# A minibinder for a bacterial adenylyltransferase, change by change

The target is a probable nicotinate-nucleotide adenylyltransferase from Bacillales.

Target sequence: MKRIGIIGGTFDPPHFGHLLIAEQALEECELDEVWFMPTRIPPHKQGSNLCTDEERIEMVERAIESNPSFRLMLVEFERQGPSYTIDTIKELRSRYKDHSFYFIIGGDMIEYLPKWKDIDELLLMVTFVGVKRPGHPCKSIYSNDVILLEAPQLEISSTEIRERLFNGRSVRYLLPDSVICYIKEQGIYGKG

Starting binder: GAEFDRRIAEVVSALMDLGDVIEGLPWEKNQASLNEIYRLYNEVKGAAETDEDRENLADAKSIAEYYAGMIAEQKRKNLYGNQ

Modelled complex:
């Protein structure tokens, strides 16, 4: 039975915060792999200032290329309509019957798990892994069904990176150099 | 001009942030975020001067409407689940 972590997000762009959380979960939960699962951005017209799906996929590929335990998972690009975690997990379990899935979330999302679509059914199919800063309390009615990891975290957000790039500011050391090079080659995020 | 480009980028960035958290937050928090995004959008809307500006506004609005639909679904489930 392979133990697979899943980390989802827009990855717009991916950064060291994402990579650190994935690595900590890989190690502490003794996972075989962590799958980076980009979510689909809603349909929009050509000519948008948005990063394309293809650009986000390429950025994730570059971000994880040096870690053989990290993999890209594109299952959410294979469906139409709203993408909910319950539907994605059902699809993955159907495709990978010999895998156990561990869904990695930030600690600030743990207390809102009761609001997730079909959370009770989801808890029967996947183990949640919450990553929190040391010494921060976390309350969840599902505390027996969630693995809580306390680990150092980086205060890095895609929002800050996009803002810096738009204003012509440095993003060095916030995300991998290979991703930064790609962003600059494609002219993504920047008007400054 | 440059101020419009900055403001529309701010709207789009906020939409991306909403997309990252929308499934994991209660509908009330998501709606508050979307309401702020609409406020920012409406501030920028009147400054559009080119066809490209108007296309960027239309794309941002389309994405906002998509998330509005998801929030409305969350709200319906909460009301009926409470009934």
């Amino acid at each position: 039975m392979k133990r697979i972590g899943i980390i989802g997000g827009t990855f717009d762009p991916p950064h060291f915060g994402h990579l650190l959380i994935a690595e900590q979960a890989l190690e502490e939960c003794e996972l075989d792999e962590v799958w980076f699962m980009p979510t689909r951005i809603p349909p929009h017209k050509q000519g948008s200032n948005l990063c394309t799906d293809e650009e986000r996929i390429e950025m994730v590929e570059r971000a994880i290329e040096s870690n053989p335990s990290f993999r890209l998972m594109l299952v959410e690009f294979e469906r139409q309509g709203p993408s909910y975690t319950i539907d994605t997990i059902k699809e993955l379990r159907s495709r990978y019957k010999d895998h156990s899935f561990y869904f990695i979330i930030g600690g600030d999302m743990i207390e809102y798990l009761p609001k997730w679509k079909d959370i009770d059914e989801l808890l029967l199919m996947v183990t949640f892994v919450g990553v929190k800063r040391p010494g921060h309390p976390c309350k969840s009615i599902y505390s027996n069904d969630v693995i809580l990891l306390e680990a150092p975290q980086l205060e890095i957000s895609s929002t800050e990176i996009r803002e810096r790039l738009f204003n012509g500011r440095s993003v060095r050391y916030l995300l991998p150099d290979s991703v930064i090079c790609y962003i600059k080659e494609q002219g993504i995020y920047g008007k400054g | 001009g440059a101020e419009f480009d900055r403001r529309i980028a701010e709207v789009v960035s906020a939409l991306m942030d909403l997309g990252d958290v929308i499934e994991g937050l209660p509908w009330e928090k998501n709606q508050a975020s979307l309401n702020e995004i609409y406020r920012l959008y409406n501030e920028v809307k009147g400054a559009a001067e080119t066809d490209e500006d108007r296309e960027n506004l239309a794309d941002a609005k389309s994405i906002a409407e998509y998330y509005a639909g998801m929030i409305a679904e969350q709200k319906r489930k909460n009301l009926y689940g409470n009934q």

Every structure here is computed, and every outcome comes from comparing predicted interfaces rather than from measurement.

## Helix 3 and the loop after helix 1

The first candidate, Lys77Trp, greatly improves predicted binding over the starting design. On the binder's helix 3, Lys77 sits close to the target's Lys117, putting two positive charges together. Tryptophan instead packs against that lysine and the target's Tyr84. Relief of repulsion and new packing probably both help, though this change cannot separate them. The candidate becomes the baseline, the design on which further changes are made and judged.

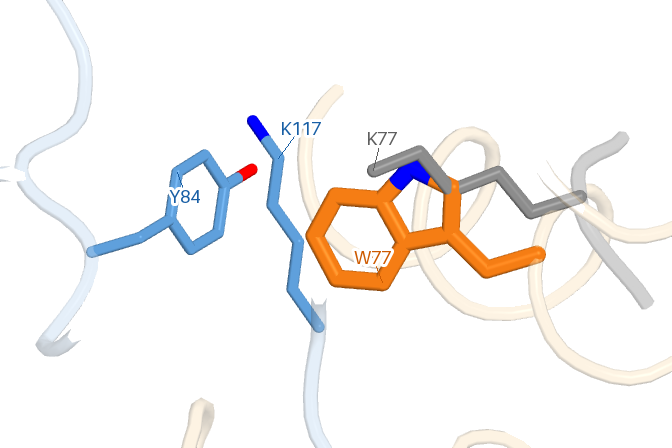
Lys77Trp beside the target's Tyr84 and Lys117, with the old side chain gray, the new one orange and target residues blue. Each close-up shows one of several predicted models, with close polar atoms joined by dashes; some don't hold up in repeat predictions, and the text doesn't count them.

With Pro26Ala in place, the binder's hold is expected to stay about the same. Pro26, in the binder's loop after helix 1, rests against the target's Tyr112, and alanine keeps that contact. The proline ring itself therefore seems dispensable. With no gain from the change, the baseline keeps Pro26.

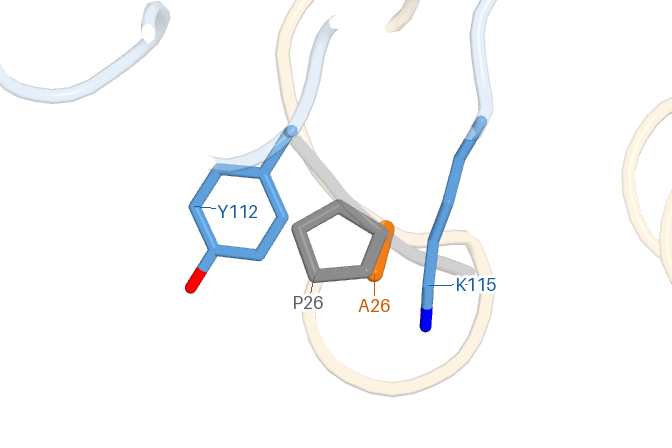
Pro26Ala with the target's Tyr112 and Lys115.

The affinity of the Met70Leu candidate is estimated to be far lower than the baseline's. Met70, on the binder's helix 3, lies against the target's Pro82 and Tyr84. With leucine, the binder cannot be placed reliably, so there are no new contacts to inspect. Both residues are hydrophobic, which suggests that shape matters: slender, flexible methionine may fit where shorter, branched leucine cannot. Met70 stays.

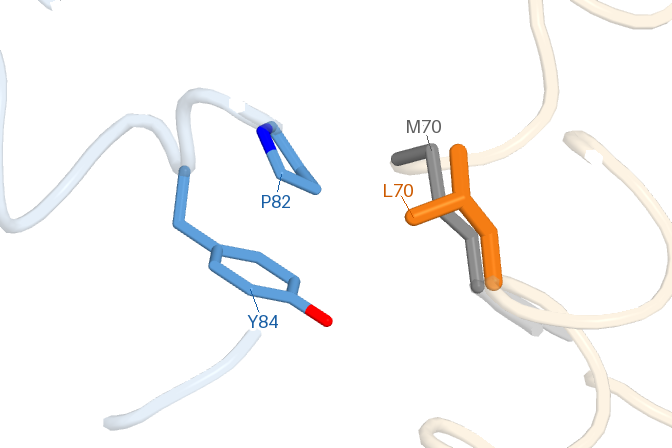
Met70Leu with the target's Pro82 and Tyr84.

Summed up briefly, the prediction for Pro26Ser is much worse. Proline's contact with the target's Tyr112 gives way to a complex whose whole arrangement is uncertain. Since alanine is tolerated here, losing the ring is unlikely to be the full explanation. Serine's polar hydroxyl may suit the aromatic neighbour poorly, or may favor another loop shape. The baseline is unchanged.

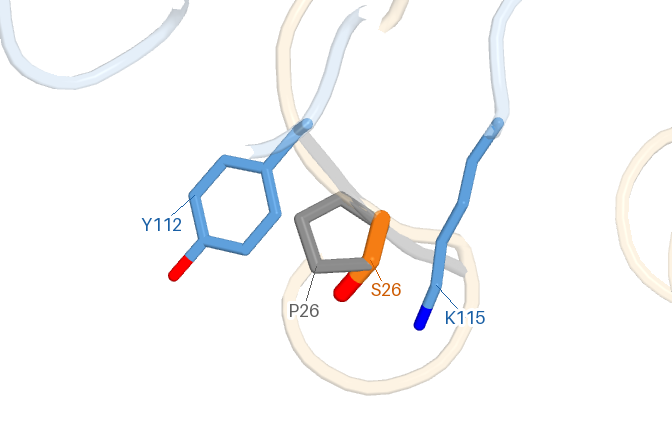
Pro26Ser, laid onto the baseline's pose, with the target's Tyr112 and Lys115.

## The patches around the target's Arg162 and Lys117

The short version for Ala9Phe: likely much better binding. Ala9, on the binder's helix 1, reaches only the target's Phe166. Phenylalanine keeps that partner and adds the target's Arg162 and Tyr189. An aromatic ring can lie against other rings and along an arginine side chain, so it plausibly covers surface that a methyl group leaves bare. Phe9 joins Trp77 in the baseline.

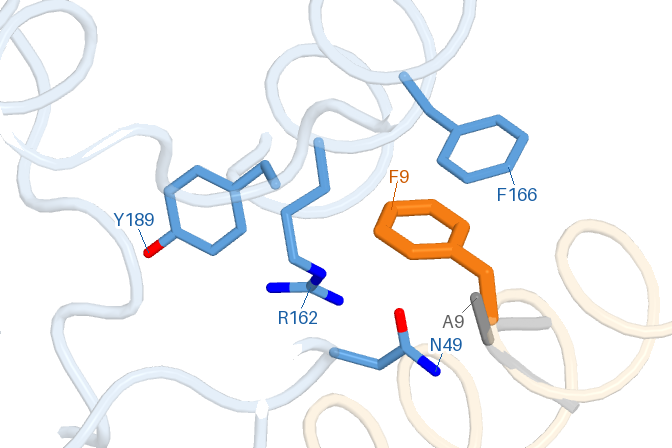
Ala9Phe among the target's Asn49, Arg162, Phe166 and Tyr189.

Trp77Tyr does essentially nothing to predicted binding. Tyrosine still leans on the target's Lys117 but gives up tryptophan's contact with the target's Tyr84. This suggests that the earlier gain owes more to placing an uncharged aromatic side chain beside that lysine than to reaching Tyr84. The baseline retains Trp77.

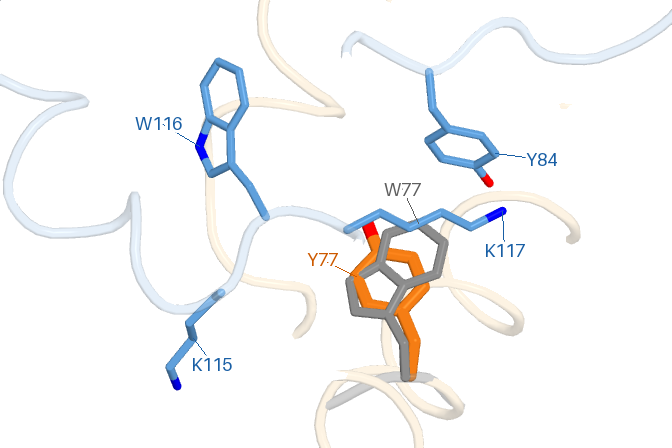
Trp77Tyr with the target's Tyr84, Lys115, Trp116 and Lys117.

Once Ser13Asp is present, the binder's hold is predicted to loosen sharply. Ser13, on the binder's helix 1, hydrogen-bonds to the target's Arg162 through both backbone and side chain. Aspartate trades those bonds for a salt bridge, but also brings its negative charge close to the target's Glu163.

Contacts shift elsewhere too. The binder's Phe9, Glu23 and Trp77 lose the target's Tyr189, Trp116 and Tyr84, respectively. Meanwhile Phe9 picks up the target's Glu163, and the binder's Pro26 and Glu28 engage the target's Lys115. Repulsion and lost contacts seem to outweigh the additions, so a salt bridge has to be judged together with its neighbours. Ser13 stays.

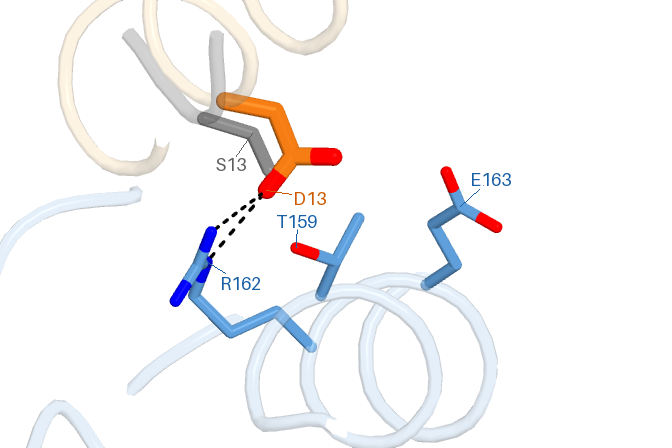
Ser13Asp with the target's Thr159, Arg162 and Glu163.

## The target's loops at Thr10 and from Ile41 to Leu50

For Val12Glu + Gly19Ala + Asn78Gln, affinity is estimated to be higher than the baseline's. On the binder's helix 1, Glu12 lies against the target's Leu50 as valine does. The binder's Ala19 grazes the target's Thr10 and Ile41, where glycine grazes only Thr10. On helix 3, Gln78 preserves asparagine's packing against the target's Lys115 and its hydrogen bond to that residue's backbone.

Elsewhere, the binder's Met16 gains contact with the target's Asp12, and its Ile63 with the target's His44. All three new residues favor helices more than those they replace, so steadier helices are one possible explanation. No single change can take the credit, and all three enter the baseline.

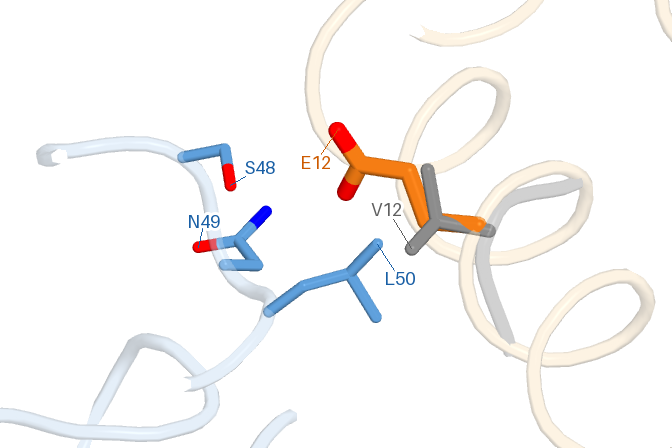
Val12Glu with the target's Ser48, Asn49 and Leu50.

In two words, the computed verdict on Ala19Tyr + Asp20Leu + Glu73Trp is far worse. In the baseline, the binder's Asp20 hydrogen-bonds to the target's Thr10, its Ala19 sits lightly against the target's Thr10 and Ile41, and its Glu73 on helix 3 skims the target's Tyr84. The candidate yields no dependable bound structure. Lost hydrogen bonds or crowding by either large ring could be responsible, and the effects cannot be separated. None of these changes is kept.

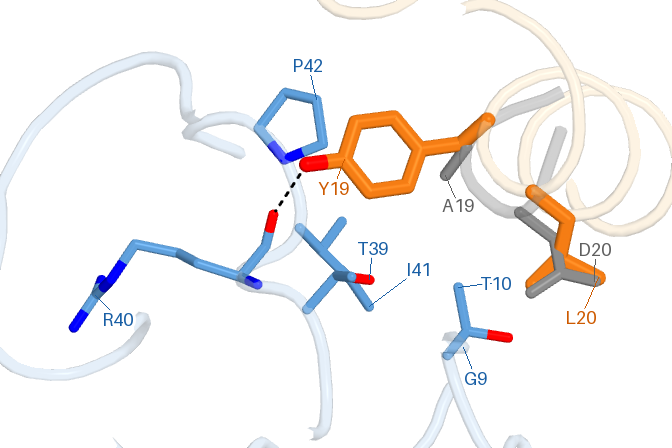
Ala19Tyr + Asp20Leu with the target's Gly9, Thr10 and Thr39 through Pro42.

The short version for Ile63Pro is that binding is likely worse. Ile63, on the binder's helix 3, packs against the target's Pro42 and His44, whereas proline only brushes the target's Pro43 and His44. One turn away, the binder's Asp59 loses its contact with His44 and its hydrogen bond to the backbone of the target's Lys45. Proline lacks the amide hydrogen that a helix uses for bonding, so local distortion may compound the lost packing. Ile63 stays.

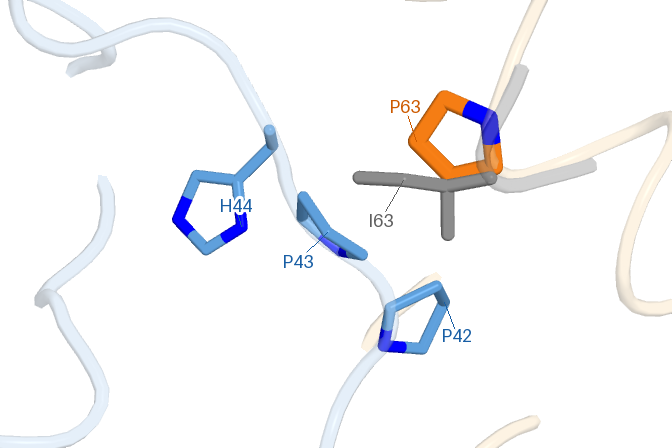
Ile63Pro with the target's Pro42, Pro43 and His44.

What Asp20Ala does to modelled binding is reduce it. The binder's Asp20 packs against the target's Thr10 and hydrogen-bonds to both its backbone and its side chain, while alanine hardly reaches it. Made alone, this change supports the idea that these polar contacts matter, although it does not explain the larger drop in the candidate containing Asp20Leu. The baseline keeps Asp20.

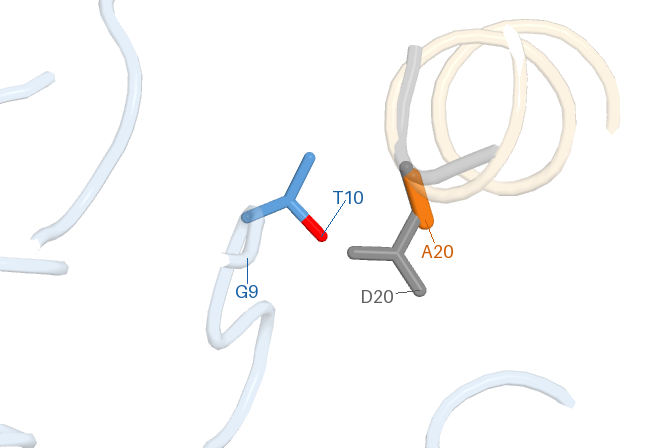
Asp20Ala with the target's Gly9 and Thr10.

Given Glu55Asn, the binder's grip is expected to hold steady. Both side chains, on the binder's helix 3, make only glancing contact with the target's Lys45, so the opposite charges apparently contribute little. The binder's Phe9 also loses a contact with the target's Asn49, at no evident cost. The change is not carried forward.

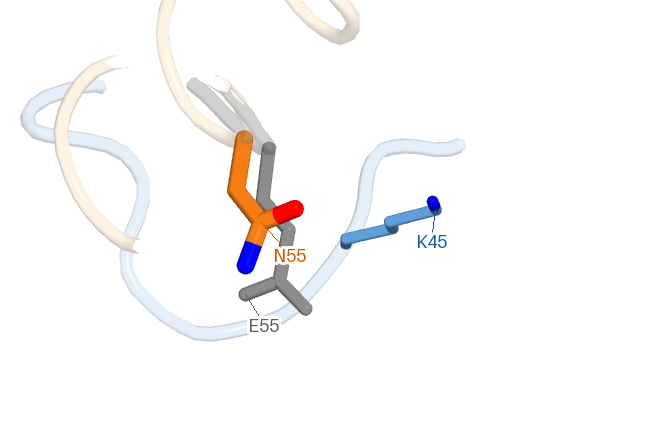
Glu55Asn with the target's Lys45.

## The target's Trp116 patch and the edge at Lys45

The Glu23Trp candidate's estimated affinity is close to the baseline's. Near the end of the binder's helix 1, Glu23 packs against the target's Tyr84, Thr85 and Trp116, and hydrogen-bonds to the backbone and side chain of Thr85. Tryptophan instead meets a hydrophobic group of target residues: Phe103, Ile105, Met109 and Trp116.

The binder also gains a backbone hydrogen bond from Gly24 to the target's Trp116 and a salt bridge from Glu28 to the target's Lys115. In exchange, its Tyr66 and Met70 lose the target's Pro82 and Tyr84, respectively, and its Gln78 loses the hydrogen bond to Lys115. Gains and losses appear to cancel, and Glu23 stays.

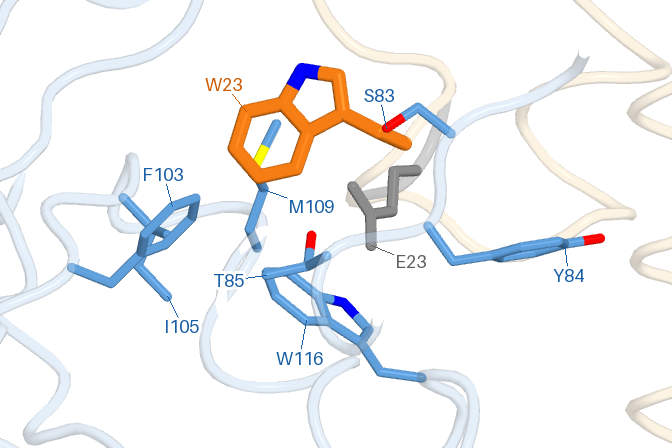
Glu23Trp with the target's Tyr84, Thr85, Phe103, Ile105, Met109 and Trp116.

In a word, the prediction for Gly24Ile is neutral. The binder's Gly24 only skirts the target's Met109, Tyr112 and Trp116. Isoleucine packs against Met109 and Trp116, and its backbone hydrogen-bonds to the latter. However, the binder's Glu23 loses the target's Trp116 and its Ile63 loses the target's His44, which may offset the added packing. The baseline keeps Gly24.

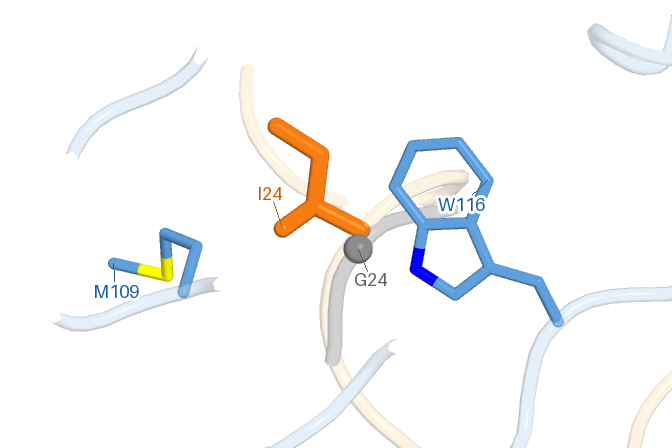
Gly24Ile with the target's Met109 and Trp116.

For Glu55Ala, the short version is likely no change in binding. Like glutamate and asparagine at this binder position, alanine scarcely meets the target's Lys45. Charged, polar and small nonpolar side chains all fare alike, as expected at the fringe of an interface. Glu55 stays.

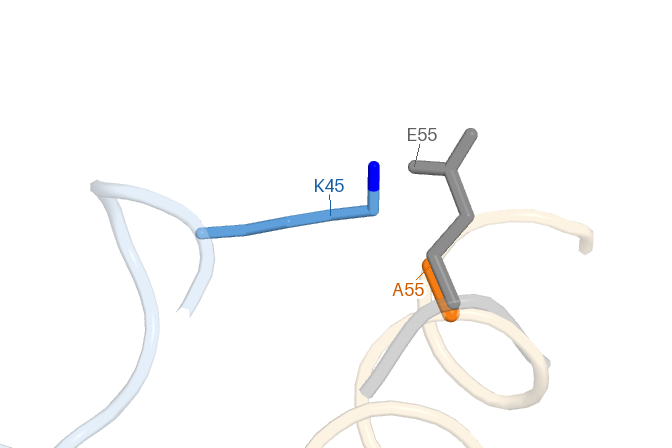
Glu55Ala with the target's Lys45.

## The interface as a whole

The best design carries Ala9Phe + Val12Glu + Gly19Ala + Lys77Trp + Asn78Gln. It is predicted to bind far better than the starting design, and its interface is modelled with confidence.

Final binder: GAEFDRRIFEVESALMDLADVIEGLPWEKNQASLNEIYRLYNEVKGAAETDEDRENLADAKSIAEYYAGMIAEQKRWQLYGNQ

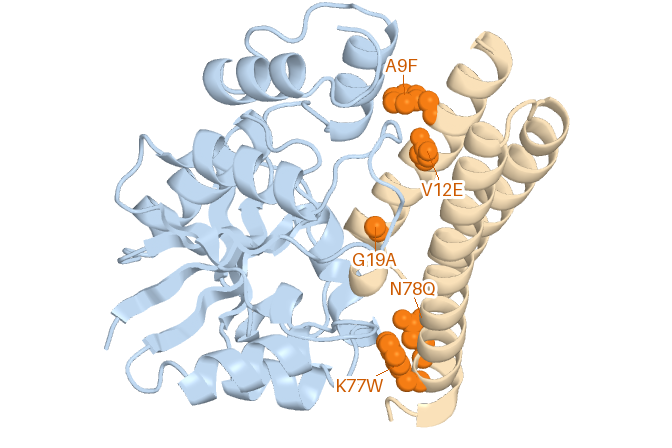
The final complex, with the target pale blue, the binder pale orange and side chains that differ from the start shown as orange spheres.

The predictions favor aromatic side chains at two separate sites: phenylalanine at binder position 9, against the target's Arg162 and Phe166, and tryptophan or tyrosine at position 77, against the target's Lys117. Along helix 1, they favor Ser13 and Asp20 as hydrogen-bond partners for the target's Arg162 and Thr10. The binder's Asp17 also forms a salt bridge with that arginine, though no candidate tests it.

For packing, the preferred binder residues are Met70 against the target's Pro82 and Tyr84, Ile63 against the target's Pro42 and His44, and proline or alanine at position 26 against the target's Tyr112. The binder's Glu12, Ala19 and Gln78 are favored as a set, while positions 23, 24 and 55 tolerate the changes tried without benefit.

In the binder, the predictions argue against lysine at 77 and aspartate at 13, each of which faces a like charge, and against serine at 26, leucine at 70 and proline within helix 3 at 63. They also disfavor stripping Asp20 of its hydrogen bonds, whether alone or alongside bulky rings at 19 and 73.